The target is the molybdenum cofactor biosynthesis protein F N-terminal domain-containing protein from Bacillota.

Target sequence: MNLAEKYGPIASGFSIGQYCPPKCFELAGQRFDLVMDTGADTGDAVLHFIDETHVEWSIKGTAELKRETYECRKADDWTYLVTFCIEGKTPRENHTWVIDKEQSLVTFLRCTLGENPYWPYLIESHFTFGYIRREGVEHTDLRRHGFTDDVTGTAIKWTYGHELATVHVYHSPNWYRITYARDTVVSKEAEAQNSMFREILKALPGSDEPAYYVKIKEGMYFISITEQNMEKILGDKVHFRSDTLCFLDNYKRLYSVGRGFGTSTMDGKESPIYVMIGKYGAPTEVDDSFFTDPIPYLV

Starting minibinder sequence: SYMKELFERAVDFFEEKLESSKNLSPDRKKMIEDELEDMREKLKDFDSKSPEERRDLAKDVLFIMMYFQYNE

Every structure and binding effect described here is computed, not measured.

## Variant 1: D12Y/A58V

Problem: True or false: D12Y/A58V is predicted to outperform the starting design in binding the target.

Solution: False, it is predicted to do far worse, and both swaps are dropped. Binder Ala58, on helix 3, sits against target Ile200 and Leu204, while binder Asp12, on helix 1, only grazes target Tyr7. The variant has no reliable placement on the target. A branched valine may crowd a space that fits alanine, though the new tyrosine could also be responsible.

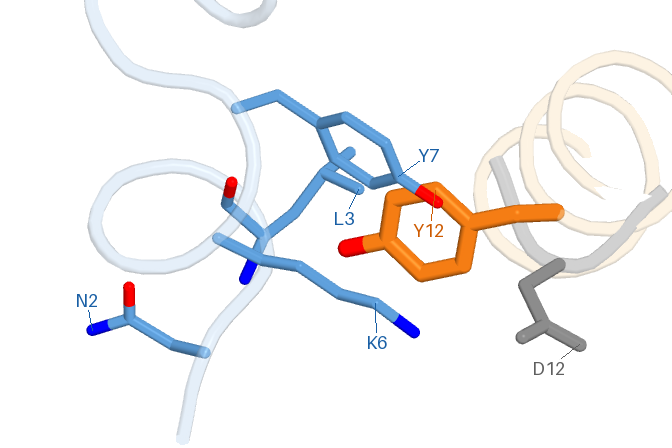
D12Y overlaid on the earlier pose near target Lys6 and Tyr7, with the old side chain gray, the new one orange and target residues blue. In every panel, a dashed line is a polar contact in that particular model; a bond that most other predictions lack is treated as absent in the text.

## Variant 2: R55E/Q69A

Problem: Does R55E/Q69A reduce the binder's predicted affinity?

Solution: No, it leaves it about as is, so the starting design stays. On binder helix 3, Arg55 rests against target Ala203, whereas Glu55 meets target Pro205. Binder Gln69 touches target Leu164, while Ala69 instead makes a backbone-to-backbone hydrogen bond with target Ile16. Neither long side chain seems essential, although opposing effects could cancel.

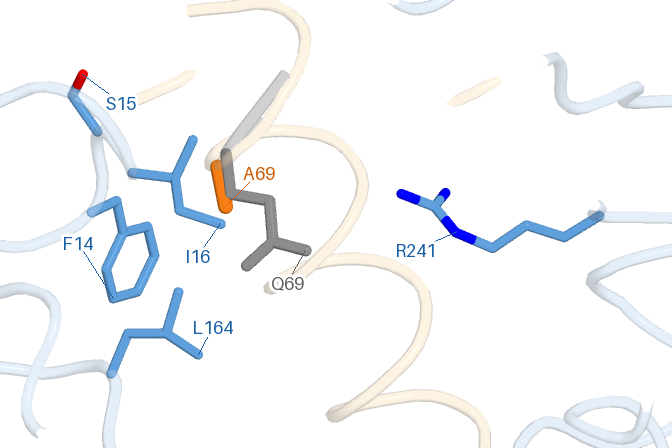
Q69A beside target Ile16, Leu164 and Arg241.

## Variant 3: F14N/L62Q

Problem: Is the predicted effect of F14N/L62Q on affinity positive, negative, or null?

Solution: Strongly negative, and the pair is discarded. Binder Phe14, on helix 1, lies against the target's own Phe14 and Phe197. Binder Leu62, on helix 3, nestles among target Tyr180, Leu201, Leu204, Ile233 and Leu234. With amides at both sites, no convincing complex emerges, probably because these greasy surfaces offer polar groups little in return for shedding water.

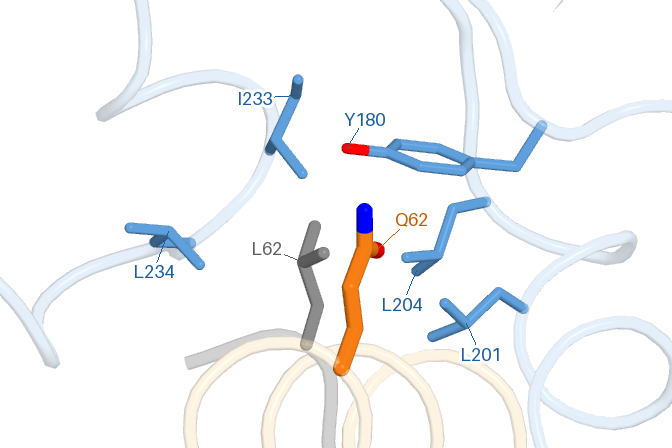
L62Q overlaid on the earlier pose among target Tyr180, Leu201, Leu204, Ile233 and Leu234.

## Variant 4: L6W/A10K

Problem: True or false: L6W/A10K is expected to bind better than the best design so far.

Solution: False, it is expected to bind far worse and is set aside. On binder helix 1, Leu6 contacts target Met196, Glu199 and Ile200, and Ala10 tucks against target Met196 and Phe197. The swaps add bulk and a charge to this largely nonpolar face. Either could explain why the variant's position becomes uncertain.

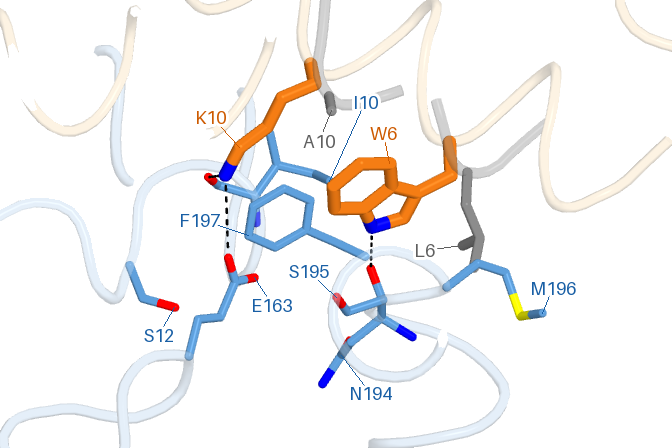
L6W/A10K near target Glu163, Met196 and Phe197.

## Variant 5: K17I

Problem: Does K17I reduce the binder's modelled affinity?

Solution: No, it stays roughly level, and the swap is not kept. Binder Lys17, on helix 1, leans on target Phe14. Isoleucine preserves that contact and adds target Ala11, so the lysine's hydrocarbon stem may matter more than its charge. Elsewhere, binder Arg28 gains a salt bridge to target Asp267, while helix 1 loses some packing.

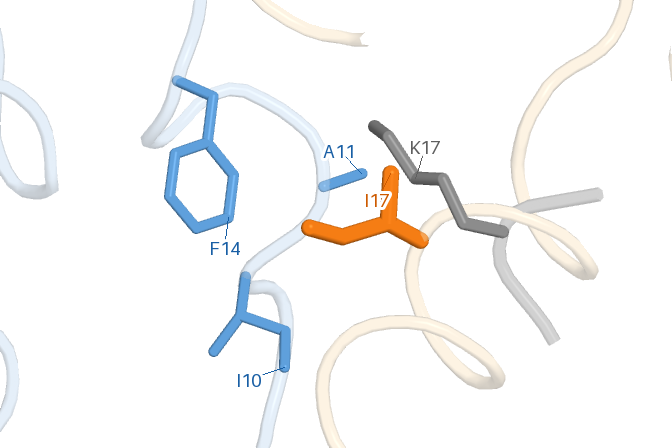
K17I beside target Ile10, Ala11 and Phe14.

## Variant 6: L62I/E72Q

Problem: Is the computed effect of L62I/E72Q on affinity positive, negative, or null?

Solution: Negative by a wide margin, so neither swap survives. Binder Leu62 occupies the hydrophobic patch around target Leu204, and binder Glu72, in the terminal loop, hydrogen-bonds to the backbone of target Ser15. Both swaps look mild, yet the variant cannot be placed with confidence. Isoleucine branches closer to the backbone than leucine, so shape may matter here, but its effect cannot be separated from the lost charge.

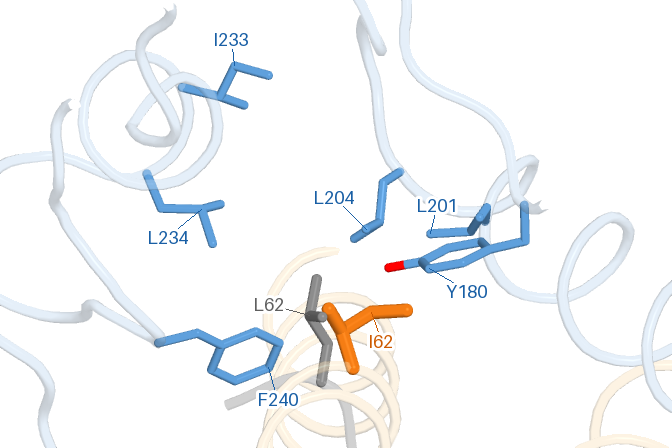
L62I among target Tyr180, Leu204, Leu234 and Phe240.

## Variant 7: M65I

Problem: True or false: M65I is predicted to outperform the best design so far.

Solution: False, the two roughly tie, and methionine stays. Binder Met65, on helix 3, reaches target Phe14, Phe197 and Leu201. The shorter isoleucine holds both aromatic contacts but misses the leucine. Binder Gln69 also gains a hydrogen bond to target Arg241 as some helix 1 contacts lapse. Covering the two rings with a nonpolar group may be enough.

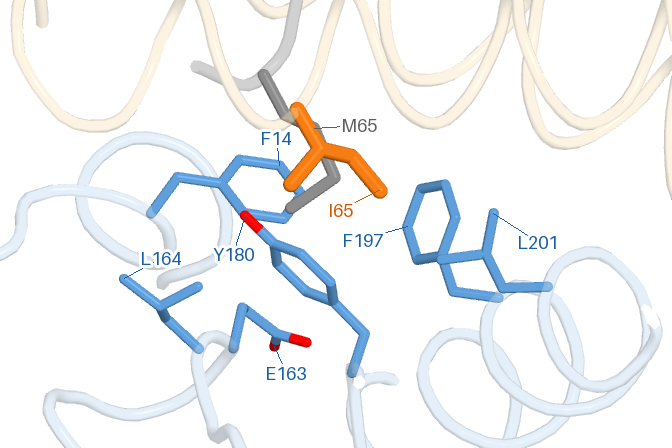
M65I with target Phe14, Phe197 and Leu201.

## Variant 8: A10P/F14Y

Problem: Does A10P/F14Y reduce the binder's predicted affinity?

Solution: Yes, it reduces it sharply, and the starting design remains. Binder Ala10 and Phe14, a turn apart on helix 1, both touch target Phe197, but the variant yields no trustworthy pose. Proline lacks the backbone NH that a helix uses for hydrogen bonding, and tyrosine brings a hydroxyl into a nonpolar cluster. Either may disrupt the fit.

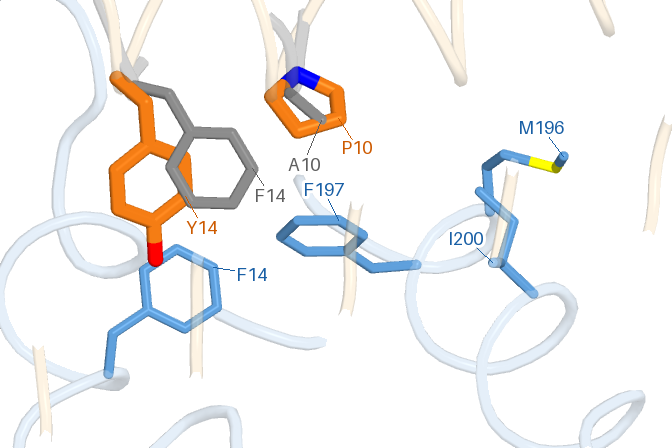
A10P/F14Y facing target Phe14, Met196, Phe197 and Ile200.

## Variant 9: F63N/Q69A

Problem: Is the modelled effect of F63N/Q69A on affinity positive, negative, or null?

Solution: Positive, making this the best design so far. On binder helix 3, Phe63 contacts target Lys237, Val238 and Met266, while Asn63 retains only the valine. Binder Ala69 gives up target Leu164 and just brushes target Phe14, Ser15 and Ile16. Binder Met66 also loses packing, so the contacts do not explain the gain. The tie with Q69A in variant 2 hints that F63N matters, but neither swap is tested alone.

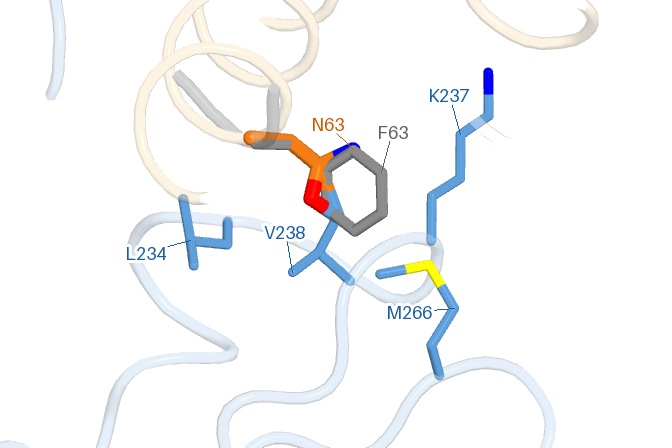
F63N near target Leu234, Lys237, Val238 and Met266.

## Variant 10: F7W/K42D

Problem: True or false: adding F7W/K42D is expected to improve binding over the best design so far.

Solution: False, predicted binding is far poorer, and both swaps are rejected. Binder Phe7, on helix 1, rests on target Ile200, and binder Lys42, on helix 2, lies near the like-charged target Lys237. Aspartate might ease that repulsion, yet no dependable pose results. Tryptophan may be too large, or aspartate may destabilize its helix.

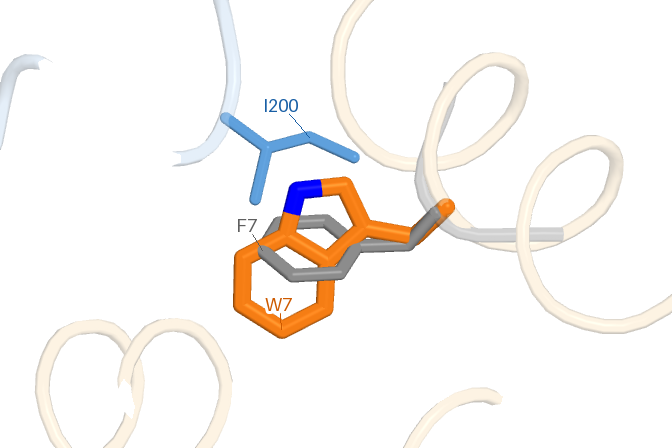
F7W overlaid on the earlier pose beside target Ile200.

## Variant 11: A10Y/K42R

Problem: Does A10Y/K42R reduce the binder's computed affinity?

Solution: Yes, greatly, so the pair is left behind. Arginine keeps binder position 42 positive, as it was near target Lys237. Tyrosine puts a large ring where binder Ala10 meets target Met196 and Phe197, and the variant finds no clear placement. Lysine, proline and tyrosine at this site all accompany steep losses, suggesting a need for something small and helix-friendly, though each comes with a second swap.

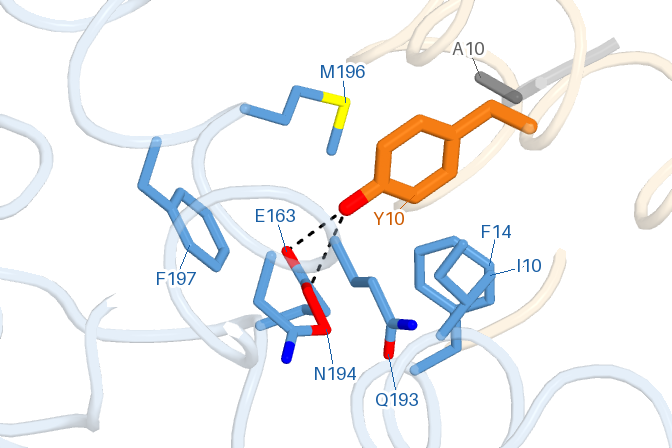
A10Y near target Phe14, Met196 and Phe197.

## Variant 12: D27H

Problem: Is the predicted effect of D27H on affinity positive, negative, or null?

Solution: Positive, and D27H joins F63N/Q69A in the best design so far. Binder Asp27, on helix 2, only skims target Lys269, and histidine makes similarly faint contact with target Asp267. Binder Tyr70 loses its contact with target Val275. These changes explain little, but removing a negative charge near target Asp267 may help.

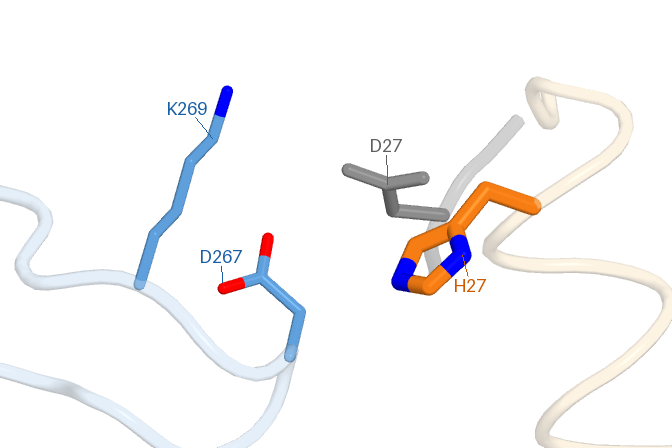
D27H beside target Asp267 and Lys269.

## Variant 13: L6W/E72S

Problem: True or false: L6W/E72S is predicted to bind more tightly than the best design so far.

Solution: False, it falls far short in the prediction and is not adopted. Binder Glu72 now hardly reaches target Ser15, whereas binder Leu6 still fits against target Met196, Glu199 and Ile200. As in variant 4, no credible complex appears. The bulky tryptophan they share is the likelier cause, although it is never isolated.

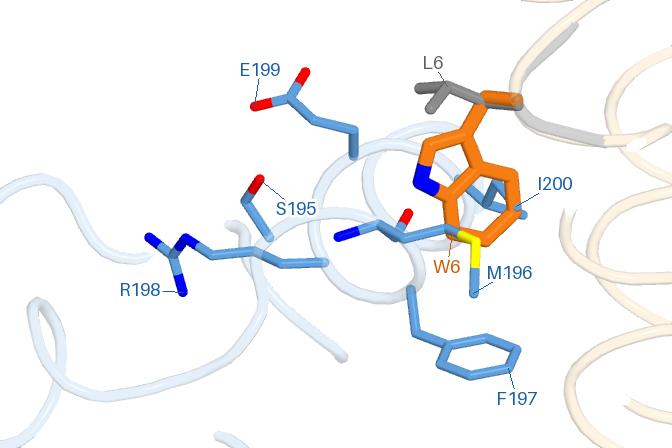
L6W overlaid on the earlier pose near target Met196, Glu199 and Ile200.

## Variant 14: R9E/E35I

Problem: Does R9E/E35I reduce the binder's predicted affinity?

Solution: No, it raises it, and both swaps are kept. On binder helix 1, Arg9 touches target Met196. Glu9 keeps that contact and adds a salt bridge to target Lys6 and a hydrogen bond to target Tyr7. Binder position 35, on helix 2, has no consistent target contact just before or after the swap. Binder Met65 gains target Leu164, while binder Ala10 loses target Phe197. The new polar pairing plausibly explains the gain, but E35I may contribute.

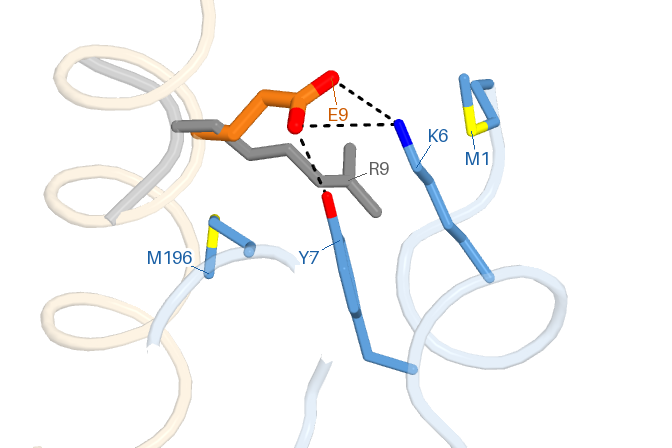
R9E with target Lys6, Tyr7 and Met196.

## What the predictions favor

The overall best design carries R9E/D27H/E35I/F63N/Q69A. It has a confidently modelled interface and is predicted to bind far better than the start.

Final sequence: SYMKELFEEAVDFFEEKLESSKNLSPHRKKMIEDILEDMREKLKDFDSKSPEERRDLAKDVLNIMMYFAYNE

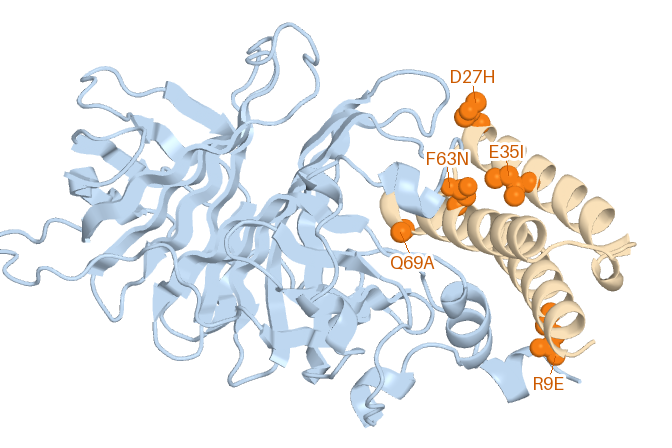
The final complex, with the target pale blue, the binder pale orange and side chains that differ from the start as orange spheres.

The predictions favor a closely fitted hydrophobic face on binder helices 1 and 3. Binder Leu6, Phe7, Phe13, Phe14, Val61 and Met65 cover target Phe14, Met196, Phe197 and Ile200, while binder Leu62 meets target Tyr180, Leu204 and Leu234. Small alanines appear to suit binder positions 10 and 58, and position 65 accepts methionine or isoleucine.

Around that core, the favored binder has glutamate at 9 facing target Lys6, histidine at 27 near target Asp267 and Gly268, and the smaller Asn63 and Ala69 together. The paired swaps suggest avoiding tryptophan at binder positions 6 and 7, extra bulk at 10 and 58, proline at 10, polar groups at 14 and 62, and even isoleucine in place of Leu62.